The target was an AAA+ ATPase domain-containing protein from Mycobacteriaceae, possibly a single domain of it, with this sequence: MTANTSTLSVPVGVTPAGEQLTVDLRRNSAVLVAGIAGSGKSAMLRRMRYSLERQLDTDHLFHAQGIRAGADAVILAARDELRRRLREPSRIDAGPTVLFVDDYGVLCIARRGGDELVRAIEEISIKGRAAGVHLVLATQGTEGLGRALLMNLSTRIVVGRLVHPVTTNVFSDGERELIADAGITHIGRGGGVLIGTDGRPTPFAALPL

The site consisted mainly of strands and loops, and the binder was a 66-residue helical minibinder that started as: MTALEKFLEKVKREGGKMTFEEFKKEFEEAFEAWLEEFEEKYGDGEELRRTSEFFFRYAKSLWKKS

On the target, the site spanned Val14 to Gln20, Gly183 to Gly191, and Pro203 to Pro208. All structures and binding effects here were computed, so experiments might show something different.

The first design, Y42N with E47I and F55W, was a predicted loss for binding against the start. Binder Tyr42 had hydrogen-bonded to target Glu19 and rested against Gln20, whereas asparagine made no lasting contact. Ile47 reached target Leu207 and Trp55 stayed on Pro16, so the missing tyrosine was a plausible cause, though not isolated.

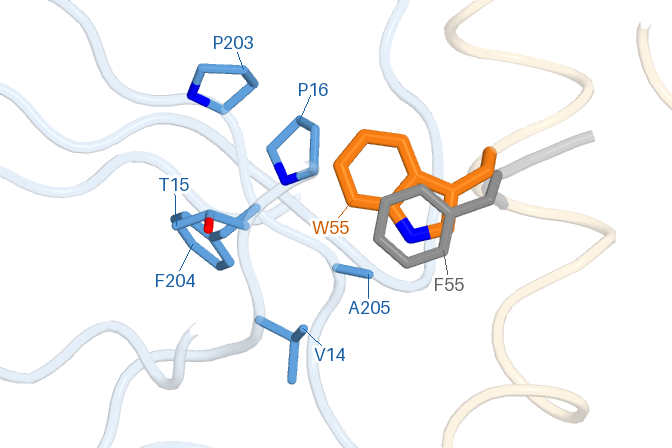
F55W is shown near target Val14, Pro16 and Ala205, with the old side chain gray, the new one orange and target residues blue. Throughout, dashed lines are the polar contacts of just the one model drawn; the text follows the consensus of the predictions, so the two can differ.

R50E alone was computed to be unfavorable. Arginine and glutamate both merely grazed target Pro208, so the contacts did not explain the cost of reversing the charge.

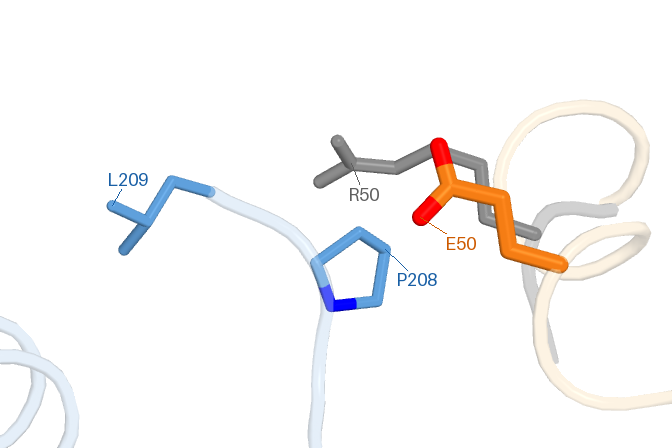
R50E is shown beside target Pro208 and Leu209.

W34S, F54T and R57E left the modelled hold on the target far looser, and the binder could not be placed reliably. Its Trp34 had covered target Val14 and Gly18, and Phe54 had lain against Ile187, Gly191, Phe204 and Ala205, while Arg57 only brushed target Arg189. Small polar side chains probably could not replace the aromatic surfaces.

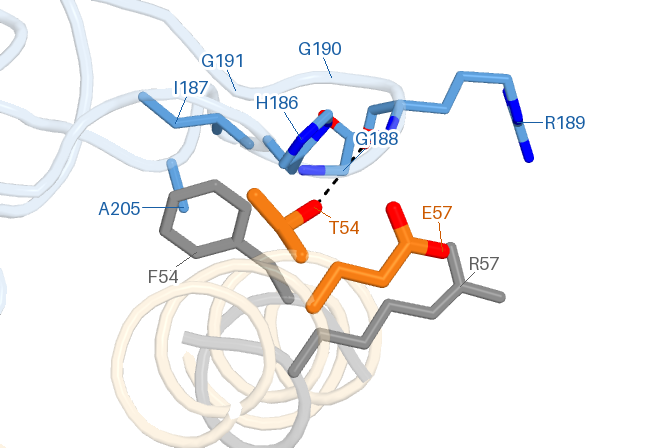
F54T and R57E are shown with target His186 to Gly191 and Ala205.

The L8V variant was predicted to bind less tightly than the start. Leu8, in the binder's first helix, had leaned on target Pro16, and the shorter valine hardly reached it, suggesting that length mattered here.

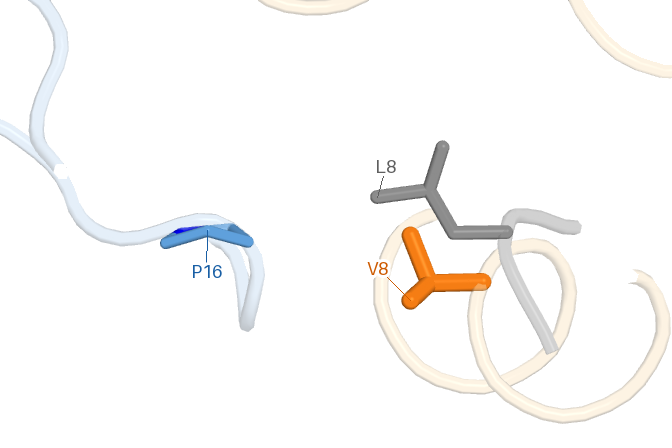
L8V is shown next to target Pro16.

Following L4F, F38N and E53R, predicted binding was greatly reduced, with no dependable model of the complex. Binder Leu4 had contacted target Pro16, Phe38 had covered target Val14 and Gln20, and Glu53 had no stable partner. Crowding at position 4 or losing the ring at 38 could each have contributed.

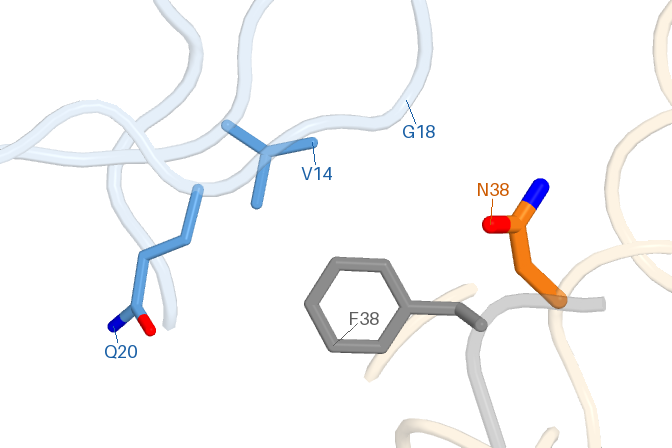
F38N is shown with target Val14, Gly18 and Gln20.

The D44Y variant's computed affinity was higher than that of the start, and it became the working design. Asp44, in a binder loop, had made no persistent contact, but tyrosine hydrogen-bonded to target Gln20. Its longer reach apparently outweighed some packing lost along the binder's third helix.

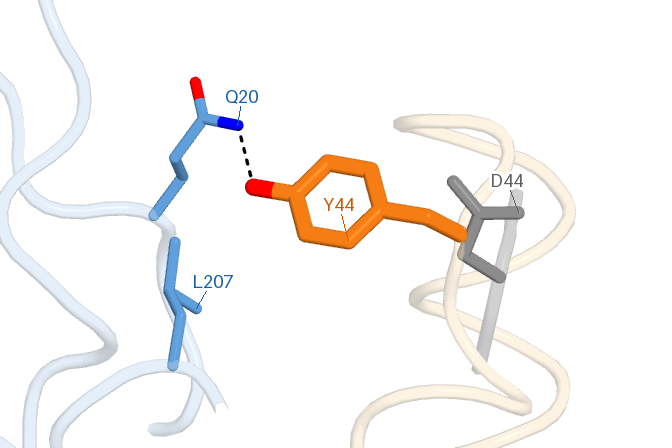
D44Y is shown near target Gln20 and Leu207.

L8N with R50F was a predicted gain, and both were carried forward. Binder Arg50 had only skimmed the end of the target chain, whereas phenylalanine settled against Leu207 and Pro208 there, a nonpolar surface suited to a ring. Asn8 exchanged leucine's packing against target Pro16 for a hydrogen bond to its backbone. Either substitution could have supplied the gain.

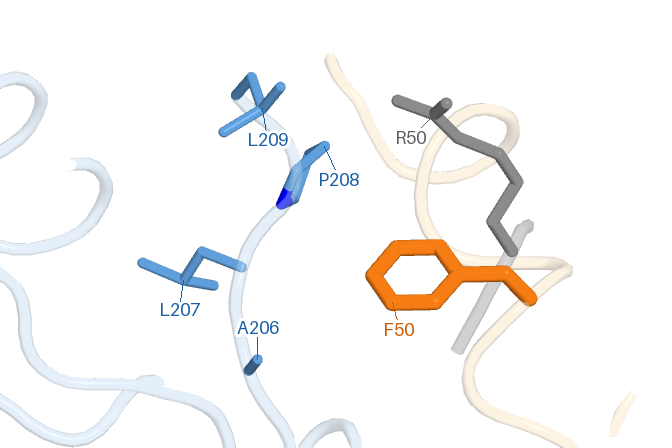
R50F is shown alongside target Ala206 to Leu209.

E5L, T51M and Y58L together were strongly unfavorable in the prediction. Binder Met51 added target Val14 and Leu207 to threonine's contact with Ala205, and Leu58 still met target Pro16. However, Leu5 scarcely reached target Ala17, where glutamate had rested, and binder Asn8 lost its hydrogen bond. Extra contact at one position evidently did not ensure a better interface.

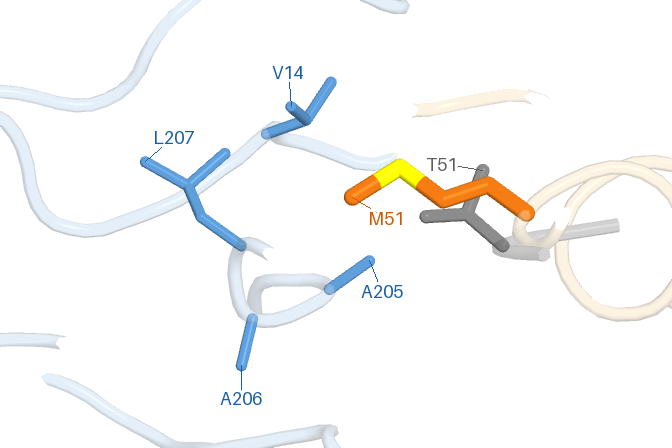
T51M is shown with target Val14, Ala205 and Leu207.

E5N, E47R and F55L left the expected grip much looser than the working design's. Asn5 stayed on target Ala17, and binder Arg47 added a hydrogen bond to the backbone of target Leu209. But Phe55 had fitted against target Val14, Pro16 and Ala205, and leucine made only glancing contact. That loss, with the broken salt bridge from binder Lys41 to target Glu19, offered a likely explanation.

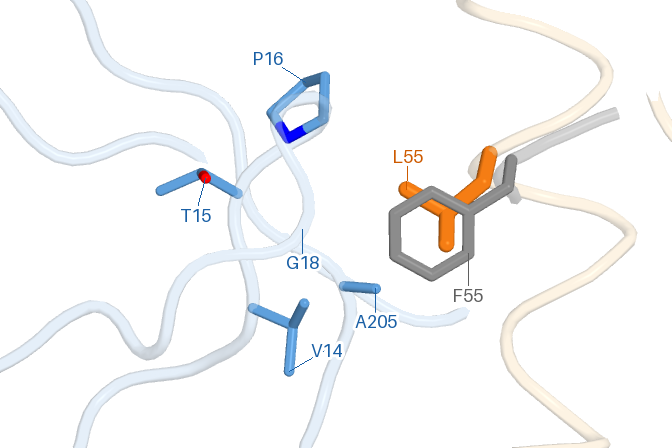
F55L is shown among target Val14, Thr15, Pro16 and Ala205.

The variant carrying N8L, A33K and F55W was predicted to bind more tightly and became the working design. Trp55 kept phenylalanine's target partners and added Thr15, the restored Leu8 traded the hydrogen bond for packing against target Pro16, and binder position 33 remained without a steady contact. The broader ring may have helped, but F55W had also appeared in the unsuccessful first design and was never tested alone.

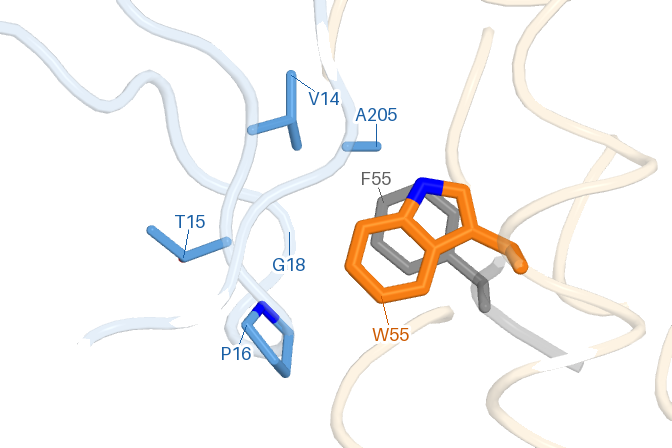
F55W is shown with target Val14, Thr15, Pro16 and Ala205.

Following W34H, modelled binding fell sharply. Binder Trp34 had covered target Val14 and Gly18 and hydrogen-bonded to the Gly18 backbone, while histidine only brushed this stretch. Both rings can donate a hydrogen bond, so this single substitution suggested that the indole's size and reach were what counted.

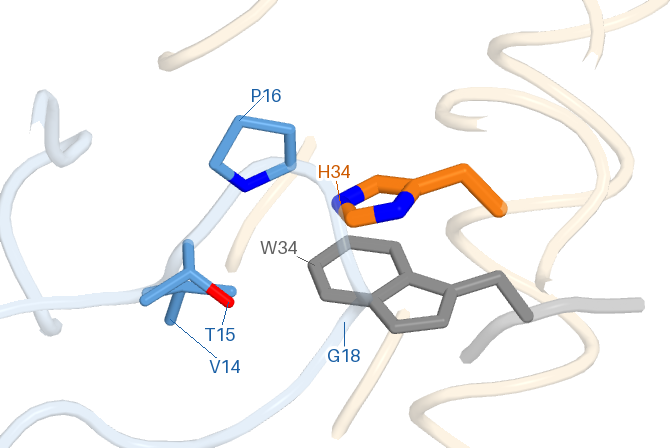
W34H is shown against target Val14, Thr15, Pro16 and Gly18.

With E5P, L8Y and F54Y, computed affinity was far lower, and no trustworthy arrangement emerged. Binder Glu5 and Leu8 had met target Ala17 and Pro16, and Phe54 had nestled between target Ile187 and Ala205. Proline could have disturbed the first helix, or either tyrosine could have crowded a close fit.

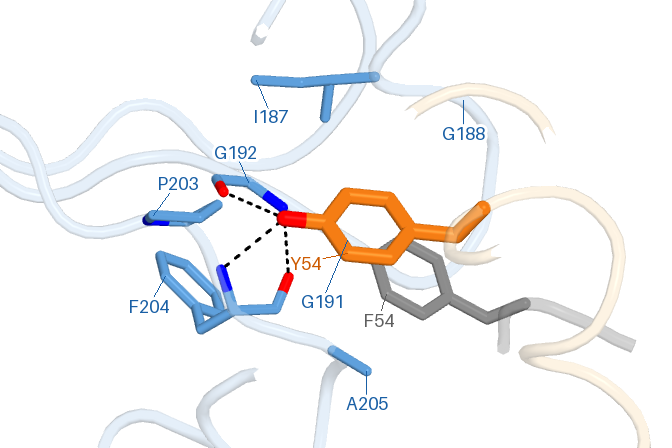
F54Y is shown among target Ile187, Gly191, Phe204 and Ala205.

F38Y, R57M and Y58Q amounted to a large predicted loss. Tyr38 kept target Val14 but exchanged Glu19 and Gln20 for Gly18. Met57 lacked arginine's hydrogen bond to the backbone of target Arg189, and Gln58 left target Pro16 and Ile187 for Thr185. With contacts disrupted on both sides of the site, no single substitution could be blamed.

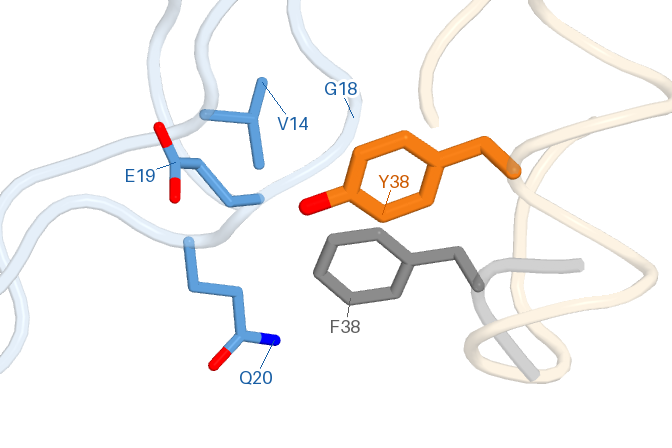
F38Y is shown near target Val14, Gly18, Glu19 and Gln20.

T2V with L48Y was computed to be highly unfavorable. Valine lacked the hydroxyl of binder Thr2, and both the hydrogen bond to the target's Ala17 backbone and the packing against Gly18 disappeared. Tyr48 retained target Val14 and added Pro208, but binder Trp55 lost Val14 and Trp34 lost its bond to Gly18, perhaps because the larger ring displaced its neighbours.

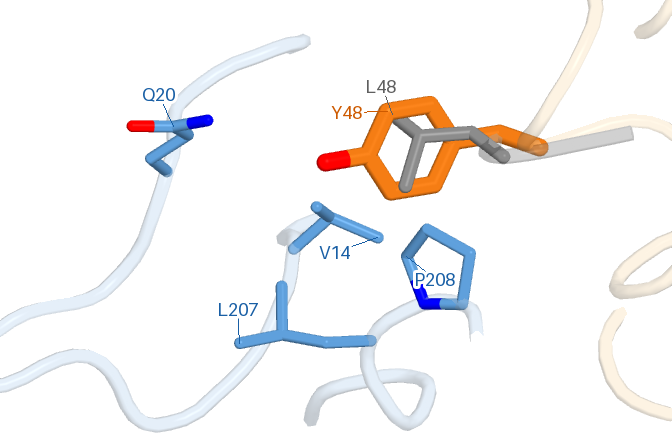
L48Y is shown with target Val14, Gln20, Leu207 and Pro208.

T2Q and F54N left the predicted hold far looser and shifted the binder on the target. Gln2 lost threonine's hydrogen bond to target Ala17. Asn54 touched target Ile187 and Gly188 but no longer reached Phe204 or Ala205, consistent with a need for a nonpolar ring spanning the loop and the strand.

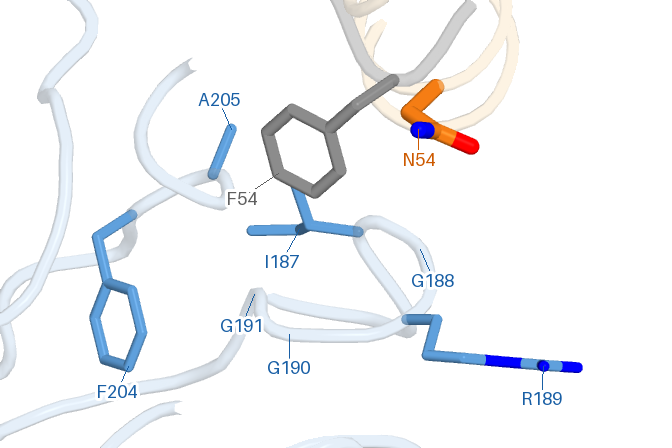
F54N is shown with target Ile187 to Gly191, Phe204 and Ala205.

The variant with L8V and Y58T was expected to bind much less tightly than the working design. Binder Leu8 and Tyr58 had both pressed against target Pro16, with the tyrosine also reaching Ile187. Valine made no sustained contact and threonine only grazed target His186, so both were probably too short.

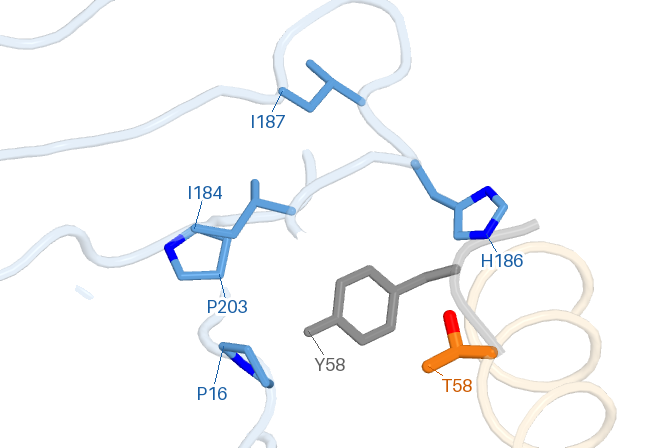
Y58T is shown near target Pro16, His186 and Ile187.

Following W55Q alone, predicted binding was greatly reduced, and the binder's placement became uncertain. Its Trp55 had covered target Val14, Thr15, Pro16 and Ala205. A flexible polar amide presumably could not replace an aromatic face on this largely nonpolar patch.

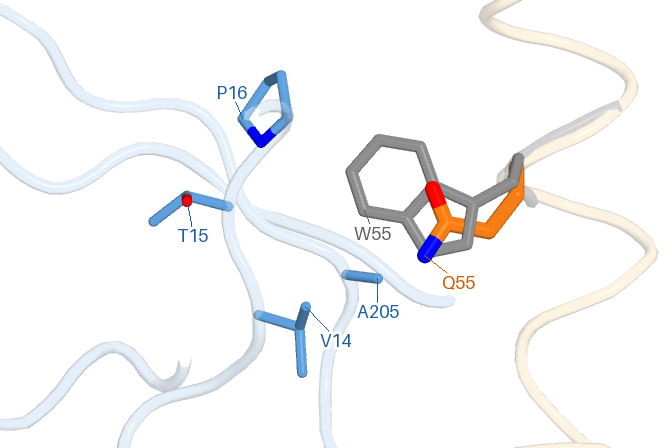
W55Q, laid onto the earlier design's pose, is shown with target Val14, Thr15, Pro16 and Ala205.

The best design overall carried A33K, D44Y, R50F and F55W, with position 8 back at leucine. It was predicted to bind far better than the start, through a confidently modelled interface, and its sequence was: MTALEKFLEKVKREGGKMTFEEFKKEFEEAFEKWLEEFEEKYGYGEELRFTSEFWFRYAKSLWKKS

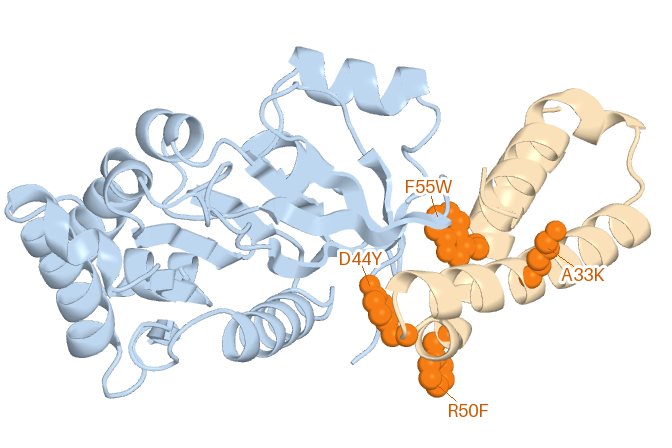
The final complex is shown with the target pale blue, the binder pale orange and the side chains that differ from the start as orange spheres.

Taken together, the predictions favored an aromatic core on the binder: Trp34 over target Val14 and Gly18, Trp55 across target Val14 to Pro16 and Ala205, and Phe54 between the target's Ile187 loop and Phe204 strand. Binder Leu8 and Tyr58 supplied the reach to target Pro16, while Phe38 and Leu48 covered target Val14. Within this group, the evidence was cleanest at positions 8, 34 and 55, which were changed singly.

Around that core, the models favored polar groups able to reach a partner: Tyr44 to target Gln20 and, less directly supported, Thr2 to the target's Ala17 backbone, Lys41 and Tyr42 to target Glu19, and Arg57 to the target's Arg189 backbone. Phenylalanine at binder position 50 accompanied a gain, although its packing did not persist in the final model. The predictions argued against glutamate there, against shortening Leu8 to valine, and above all against replacing the core aromatics with smaller or more polar side chains.